Mutating an antibody Fv against a Microvirus nonstructural protein

The target, a nonstructural protein from Microvirus sp.: MLKDMFTVFDAAAKTFCIPFFSENISTAMRAFQYAANDPQSEISKYPADYTLFHFGTFDHSTCEITTITPAALANALTLVIKPEVNTDV

The starting Fv, numbered sequentially within VH and VL: VH: QVKLVQSGAEVKKPGASVKVSCKASGYTLKYYIDAWVRQAPGQGLEWIGEILTEEGLANYAQKFQGRATMTADTSTSTVYMELSSLRSEDTAVYYCARQDLYDSEKYVWGQGTTVTVSS VL: DIQMTQSPSSLSASVGDRVTITCQASQDIAKFLNWYQQKPGKAPKLLIYYANKLQSGVPSRFSGSGSGTDYTFTISSLQPEDIATYYCQQGLLIPRTFGGGTKVEIK

Predicted structure:
Amino acid sequence: MLKDMFTVFDAAAKTFCIPFFSENISTAMRAFQYAANDPQSEISKYPADYTLFHFGTFDHSTCEITTITPAALANALTLVIKPEVNTDV
Amino acid sequence: QVKLVQSGAEVKKPGASVKVSCKASGYTLKYYIDAWVRQAPGQGLEWIGEILTEEGLANYAQKFQGRATMTADTSTSTVYMELSSLRSEDTAVYYCARQDLYDSEKYVWGQGTTVTVSS
Amino acid sequence: DIQMTQSPSSLSASVGDRVTITCQASQDIAKFLNWYQQKPGKAPKLLIYYANKLQSGVPSRFSGSGSGTDYTFTISSLQPEDIATYYCQQGLLIPRTFGGGTKVEIK
């Protein structure tokens, strides 16, 4: 019944992005990692500038929002997958 | 009600590794951040890194990249911090601290683990 | 990394005095600032989080304020049990960083 609420801090813009919901912290982390590795995403272009935050819950049965003191979870740079380069001839 | 108990004091030689544990007593929490902070004799607090325990995602200060490794065992509510290639400058008290991601009022520290690195 | 400059590094005051400690961040930290108390030989203890929110069980003589880069920690009336070293820490960006600490003593 509860969804978790997240945002991303953009350190270059010095602003928090439009919030989004996810099933839980783990699913938000997966989505954030996908964005950090998606070439079409601004996050993948400047991953050091983006930090994922958790700040609340949303109750689907009552439409109630409960805020939690915002907490930084991860910087996108730590989630970038660096492929191993194989240069054998 | 949650209490963090750290492993006992360690004496190591330069070049060795040390692994410190931090176990929660009481109810197990699924989503938390466990941070590691050290304090050399007569010095201030130094953040080493932290781990999101459910995700297993660790972040380290630049100074400790490549030497520190943090792991979590959520089934036992225990977090480990391993520091390799020890030097005399690594002599410190090592603290763990746990933040509940759903309740900002639940923020607790372990008692500290003294690690001494001497030749 | 965000650098935290804490002042003073030490101070001495009488019981009942108002004590003020400052932290300045190298960039705007949007109130993601904690204050910790560490008594001699003990683990640190969180007093204030999110710049101005008092942790449960912490006496009301402790307070925090500030925004942007400049933050202040205040003890309104110093008590003998407040002898400790106080640290600020920013939590906006990872890695999180501590200030250098302020040692508070009674005259």

Nothing was tested at the bench, so all structures and effects on binding below are computed predictions.

1. The first round combined VH Q99R, VH Y102R and VL I94Y, and the modelled interface deteriorated. VH Arg99 gained a hydrogen bond to the backbone of target Thr69, while VL Tyr94 bonded to the backbone of target Ala72 and Leu73. In CDR-H3, however, Tyr102 had hydrogen-bonded to target Asp4 and packed against Ile25, His54 and Ile68, whereas arginine made only a salt bridge to Asp4. The lost packing may have outweighed the gains, and the starting design remained the incumbent.

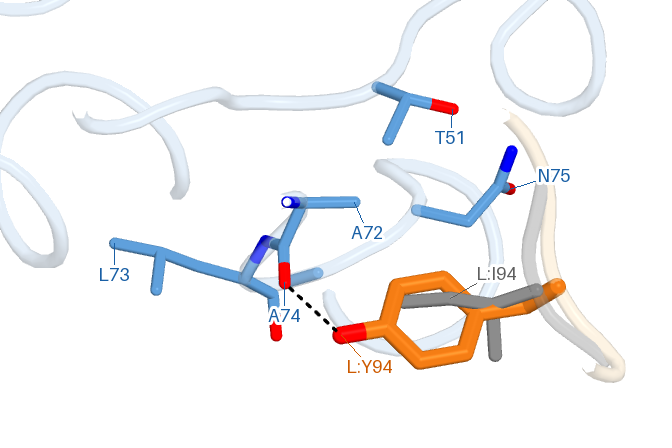
VL I94Y beside target Thr51 and Ala72 to Asn75, with the old side chain gray, the new one orange and target residues blue. Here and below, any dashes link polar atoms that lie close in one sampled model; the text counts only contacts that most of the models share.

2. VH I33L, VH S104A and VL K53Y were predicted to destabilize the complex severely. The variant could not be placed reliably on the target, leaving the cause uncertain. Alanine lacked the hydroxyl with which VH Ser104 had bonded to target Thr69; the other two original residues had only grazed the target.

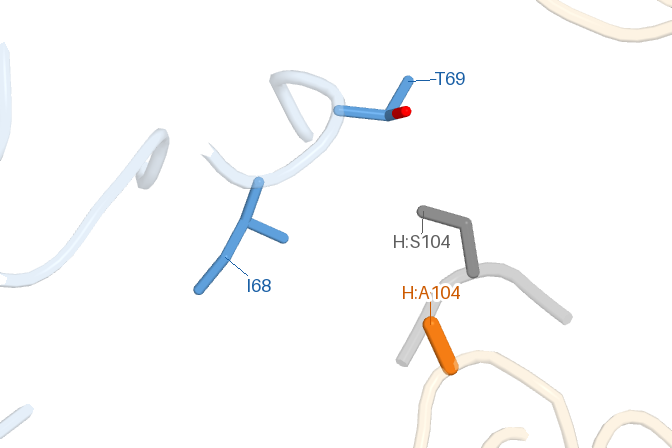
VH S104A near target Ile68 and Thr69, with the variant laid onto the incumbent's pose.

3. With VH E55Y, VH Y102Q and VL F32W, the modelled interface deteriorated sharply, and no dependable binding geometry emerged. All three positions had been well engaged: VH Glu55 with target Ser26 and Met29, VH Tyr102 around target Asp4, and VL Phe32 with target Phe16, Phe53 and Pro70. Any of the changes in size or polarity could have been responsible.

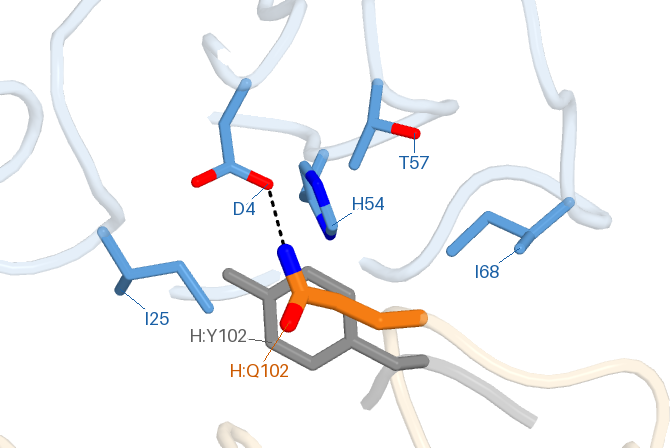
VH Y102Q with target Asp4, Ile25, His54, Thr57 and Ile68.

4. The mutations VH Y31F, VH L101T and VL G91S were predicted to destabilize the complex. VH Phe31 kept its contact with target Ile25 and added Ser26, and VL Ser91 remained peripheral. VH Thr101, like leucine, lay against target Ile25 and Leu73, though a shorter, more polar side chain may have covered them less well. Elsewhere, VH Glu55 lost its bond to the backbone of target Ser26.

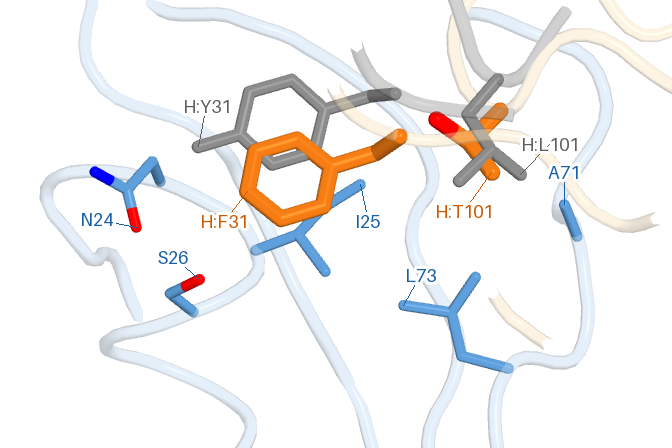
VH L101T and Y31F with target Asn24, Ile25, Ser26, Ala71 and Leu73.

5. Pairing VH E55I with VH S104P caused a large deterioration in the modelled interface. In CDR-H2, Ile55 packed along the target helix at Ile25, Ser26 and Met29 but could not reproduce glutamate's hydrogen bonds to Ser26. VH Pro104 likewise exchanged a hydrogen bond to target Thr69 for packing. These changes did not clearly account for so large a decline.

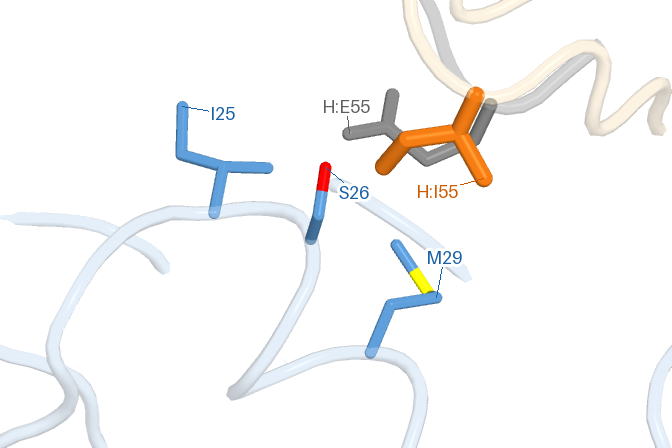
VH E55I beside target Ile25, Ser26 and Met29.

6. VH L52I and VL L92F left the modelled interface about as good as before. VH Ile52 still met target Leu73, and VL Phe92 still met target Phe9 and Phe53, suggesting some latitude among hydrophobic side chains. VH Asn59 gained a bond to the target backbone while VH Glu55 lost its bonds to target Ser26. Neither mutation was retained.

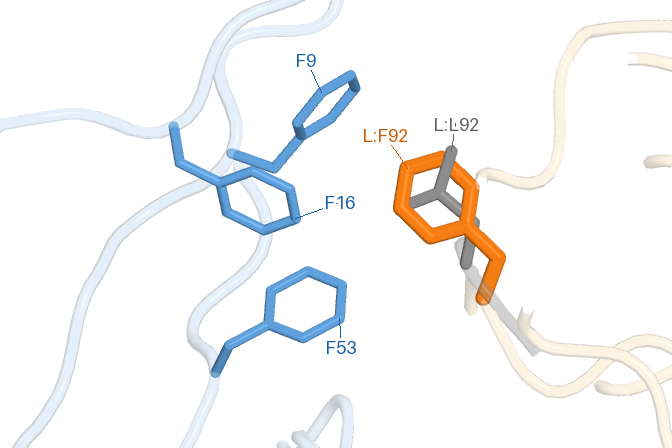
VL L92F among target Phe9, Phe16 and Phe53.

7. When VH I33L was combined with VH E55V, the modelled interface improved. VH Leu33 stayed at the margin of target Ala72 and Leu73. VH Val55 gave up the hydrogen bonds to target Ser26 but kept the packing against it and Met29, and VH Tyr31 now packed against that serine too. Glutamate's bonds were therefore dispensable, and a compact nonpolar group may have suited the methionine better than a charge. Both mutations entered the incumbent.

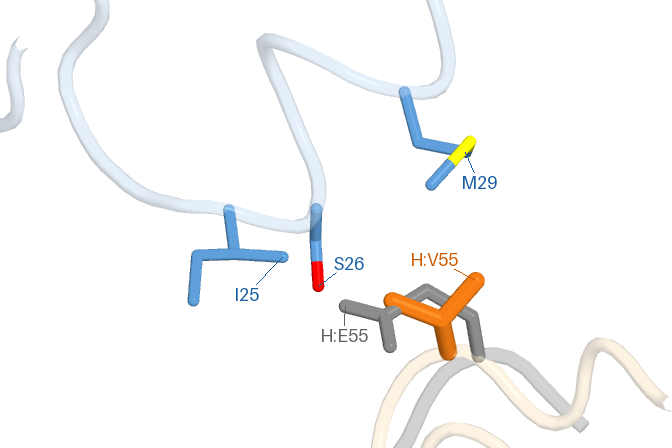
VH E55V beside target Ile25, Ser26 and Met29.

8. The next round introduced VH V55H, VH Y102Q and VL R96I, which were predicted to destabilize the complex greatly. VH His55 preserved valine's contacts, but VH Gln102 lost tyrosine's bond to target Asp4 and its packing on Ile25 and His54. VL Ile96 had no lasting contact, whereas arginine had bonded to the backbone of target Ala72. Losing anchors in both CDR3 loops was a plausible cause.

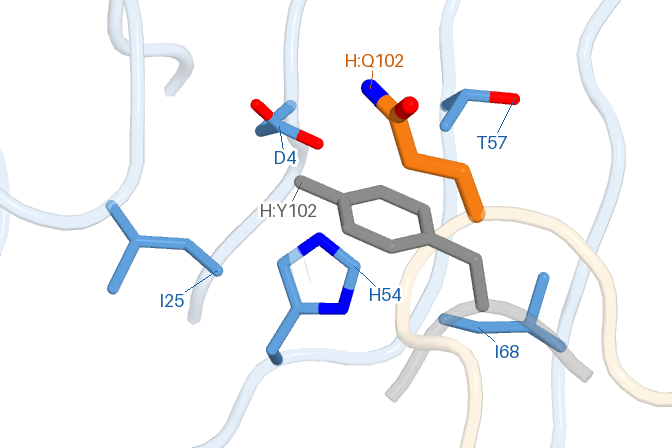
VH Y102Q with target Asp4, Ile25, His54, Thr57 and Ile68.

9. The mutations VH L101H and VL Y50L made the modelled interface deteriorate. VL Leu50 still packed against target Thr69 and also reached Pro70. VH His101 lay against target Ile25 and His54, but lacked leucine's contact with Leu73 and its main-chain hydrogen bond to His54. A flat, polar ring probably fitted this hydrophobic site poorly, although VH Tyr31 also lost its hold on target Ser26.

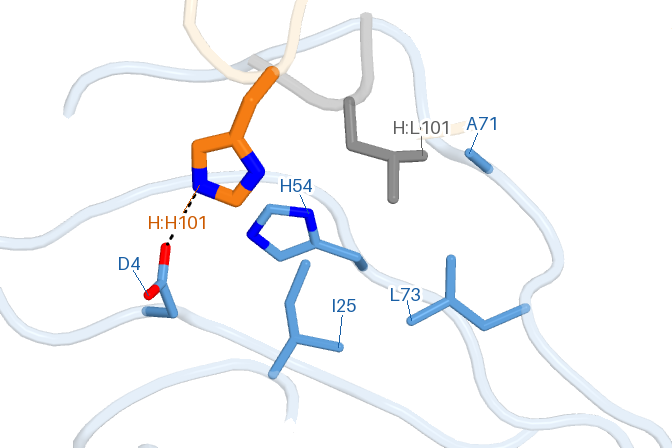
VH L101H with target Asp4, Ile25, His54, Ala71 and Leu73.

10. For VH L52M with VL L93S, the prediction was a strongly destabilized complex. VH Met52 packed more closely against target Met29 and Leu73 than leucine had, though VH Val55 lost contact with target Ser26. In CDR-L3, Leu93 had covered target Phe9, and serine made no stable contact. Uncovering that aromatic ring may have been the greater cost.

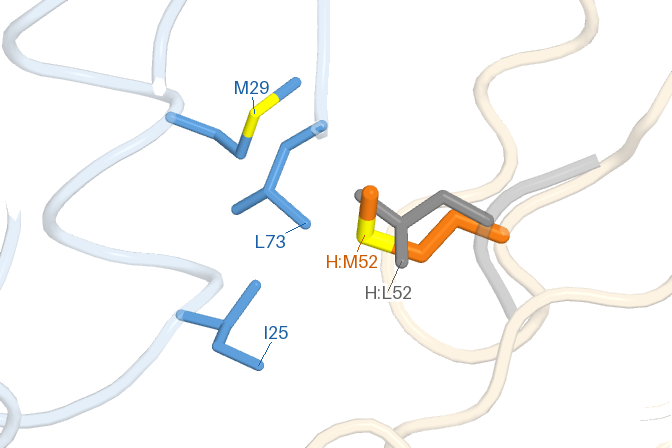
VH L52M with target Ile25, Met29 and Leu73.

11. VH A58T and VH S104P produced no appreciable change in predicted stability and were not kept. Neither residue at VH position 58 engaged the target steadily. VH Pro104 again replaced the hydrogen bond to target Thr69 with packing, so proline was tolerable here. In hindsight, this cast suspicion on VH E55I, or on the combination, in round 5.

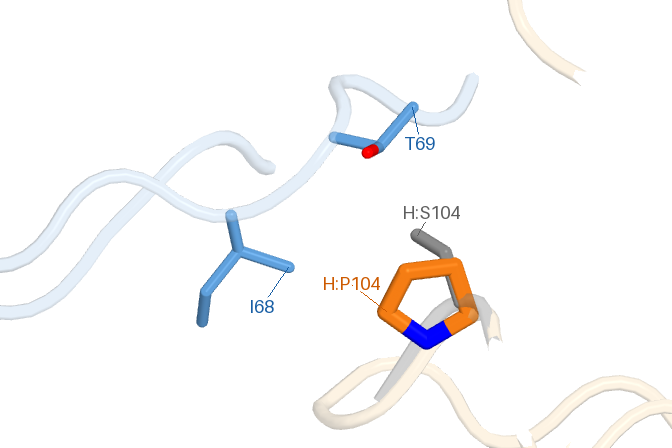
VH S104P near target Ile68 and Thr69.

12. After VH L101F and VL R96F, the modelled interface deteriorated drastically, with no trustworthy placement on the target. Phenylalanine may have been too bulky for the space VH Leu101 had occupied against target Ile25 and Leu73. At VL position 96, it could not donate arginine's hydrogen bond to the backbone of target Ala72.

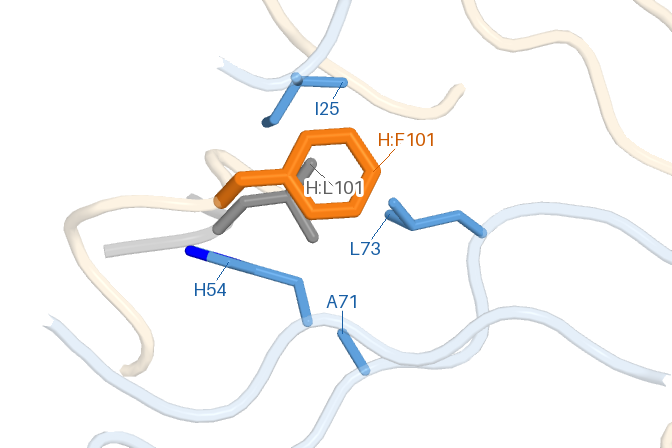
VH L101F with target Ile25, His54, Ala71 and Leu73.

13. Together, VH L57D, VH Q99R and VL I94Y were predicted to stabilize the complex, and all three joined the incumbent. VH Asp57 kept leucine's packing on target Met29 and Leu79 and added a hydrogen bond to Thr78. VH Arg99 bonded to the backbone of target Pro70 and packed on Ala71, which glutamine had only brushed. Where isoleucine had met only target Ala74, VL Tyr94 covered Thr51 and the strand from Ala72 to Asn75, bonding to its backbone. The latter two mutations had also appeared in round 1, which suggested that VH Y102R had masked their value, although the designs differed elsewhere too.

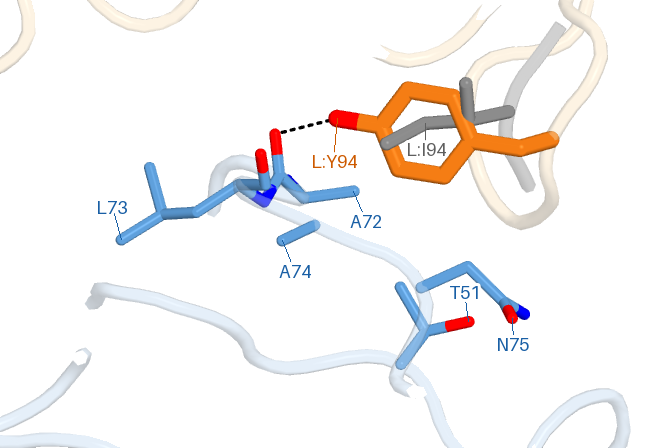
VL I94Y with target Thr51 and Ala72 to Asn75.

14. With VH S104P and VL R96K, the modelled interface improved, giving a new incumbent. VL Lys96 preserved arginine's bond to the backbone of target Ala72, and nearby VL Tyr94 gained one to the backbone of target Ala74. VH Pro104 lost serine's bond and only skimmed target Thr69. The smaller cation may have let the tyrosine settle, or proline may have stiffened CDR-H3; their contributions were not separated.

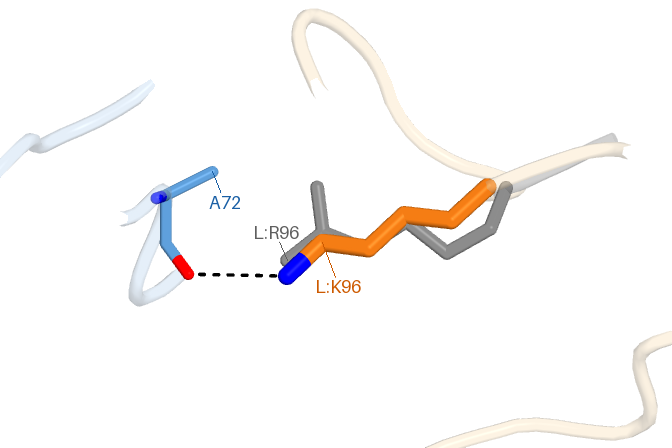
VL R96K beside target Ala72.

15. VH A58T and VH Y102R were predicted to destabilize the complex. VH position 58 remained at the fringe of target Thr78. VH Arg102 formed a salt bridge with target Asp4 but surrendered tyrosine's packing on Asp4, Ile25 and His54. Since VH A58T had been tolerated in round 11, the arginine was the likelier cause.

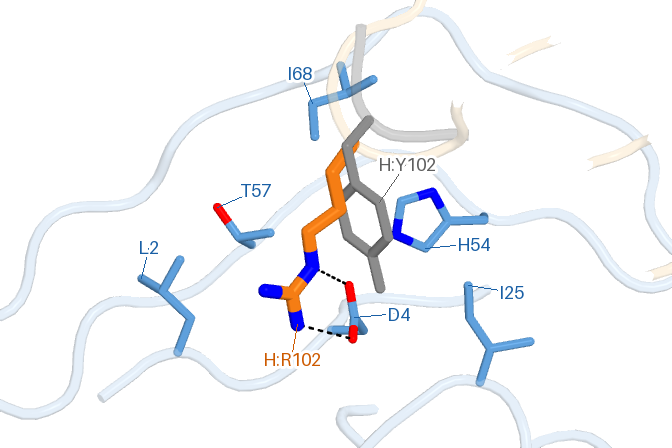
VH Y102R with target Leu2, Asp4, Ile25, His54, Thr57 and Ile68.

16. Combining VH K30T with VH Y102R also made the modelled interface deteriorate. VH position 30 had no persistent contact before or after, although neighbouring VH Tyr31 let go of target Ser26. VH Arg102 repeated its exchange of ring packing for a salt bridge to target Asp4. Recurring with different partners, this result suggested that an exposed charge pair could not replace a well-packed tyrosine.

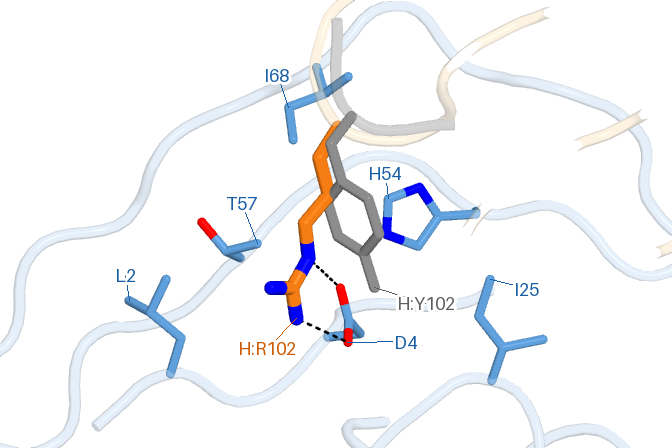
VH Y102R with target Leu2, Asp4, Ile25, His54, Thr57 and Ile68.

17. VH L101R with VL F32Y was predicted to destabilize the complex markedly. VL Tyr32 retained the contacts with target Phe16, Phe53 and Pro70. VH Arg101 reached target Asp4 with a salt bridge, but lost the packing on Leu73 and the main-chain bond to His54. The charge probably suited this nonpolar site badly, though a penalty for the added VL hydroxyl could not be excluded.

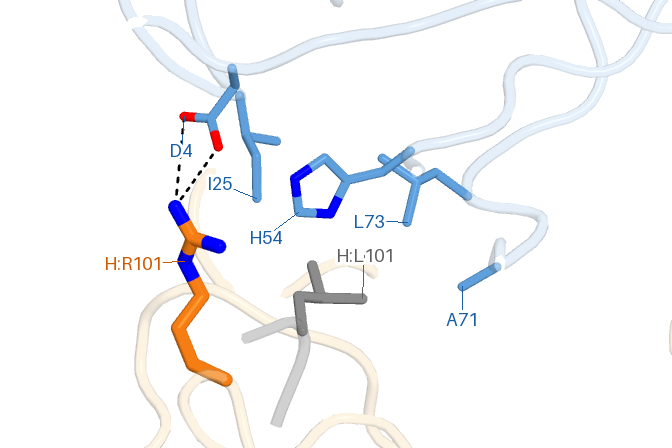
VH L101R with target Asp4, Ile25, His54, Ala71 and Leu73.

18. Following VH R99D, VL G91Y and VL L93F, the modelled interface deteriorated. The short, acidic VH Asp99 could not replace arginine's bond to the backbone of target Pro70 and made no steady contact. VL Tyr91 added bulk with only glancing contacts, and VL Phe93 kept target Phe9 but lost Ala11. VH Leu101 also lost its main-chain bond to target His54, so several losses probably contributed.

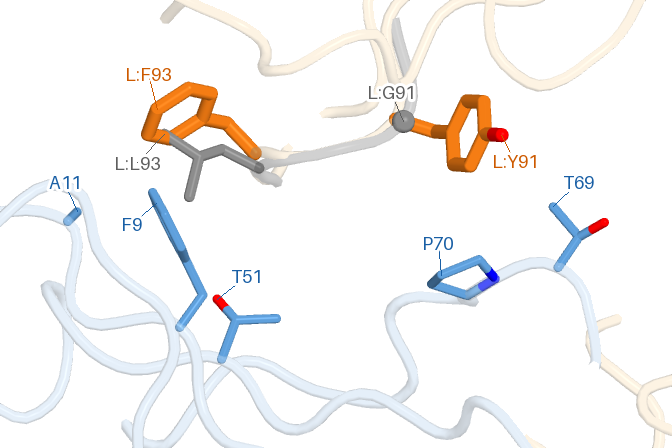
VL L93F and G91Y with target Phe9, Ala11, Thr51, Thr69 and Pro70.

The best design was the incumbent from round 14, carrying VH I33L, E55V, L57D, Q99R and S104P with VL I94Y and R96K. Its interface was modelled with confidence and was predicted to be far better than the starting one.

Its sequence: VH: QVKLVQSGAEVKKPGASVKVSCKASGYTLKYYLDAWVRQAPGQGLEWIGEILTEVGDANYAQKFQGRATMTADTSTSTVYMELSSLRSEDTAVYYCARRDLYDPEKYVWGQGTTVTVSS VL: DIQMTQSPSSLSASVGDRVTITCQASQDIAKFLNWYQQKPGKAPKLLIYYANKLQSGVPSRFSGSGSGTDYTFTISSLQPEDIATYYCQQGLLYPKTFGGGTKVEIK

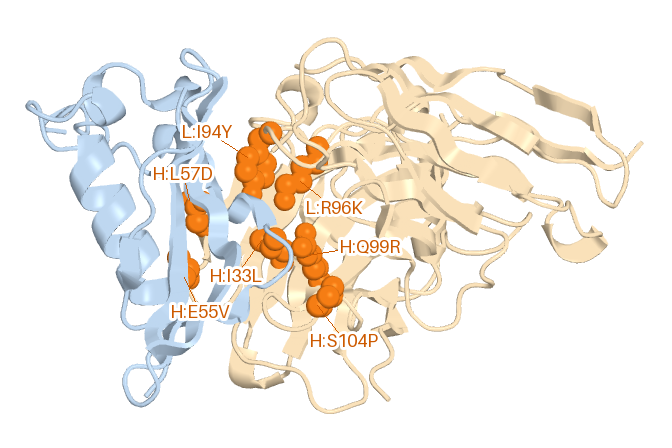
The final complex, with the target pale blue, the Fv pale orange and side chains that differ from the start as orange spheres.

Although mutations were always tested in groups, the predictions favored a consistent pattern. In CDR-H3, they favored VH Leu101 against target Ile25 and Leu73, and VH Tyr102, which both packed and hydrogen-bonded at target Asp4. Along the target backbone from Pro70 to Ala74, they favored hydrogen-bond donors with enough reach: VH Arg99, VL Lys96 and the broadly packed VL Tyr94.

Around this core, the preferred arrangement covered target Phe9, Phe16 and Phe53 with hydrophobic VL Phe32, Leu92 and Leu93, and target Thr69 with VL Tyr49 and Tyr50. At the target's helices, it placed VH Tyr31 on Ile25 and Ser26, nonpolar VH Leu52 and compact Val55 on Met29, and short polar VH Asp57 and Asn59 by Thr78.

The predictions disfavored designs that replaced VH Leu101 or Tyr102, even to gain a salt bridge with target Asp4. They also disfavored those with residues larger than valine at VH 55, serine at VL 93, an acid at VH 99 or a nonpolar side chain at VL 96.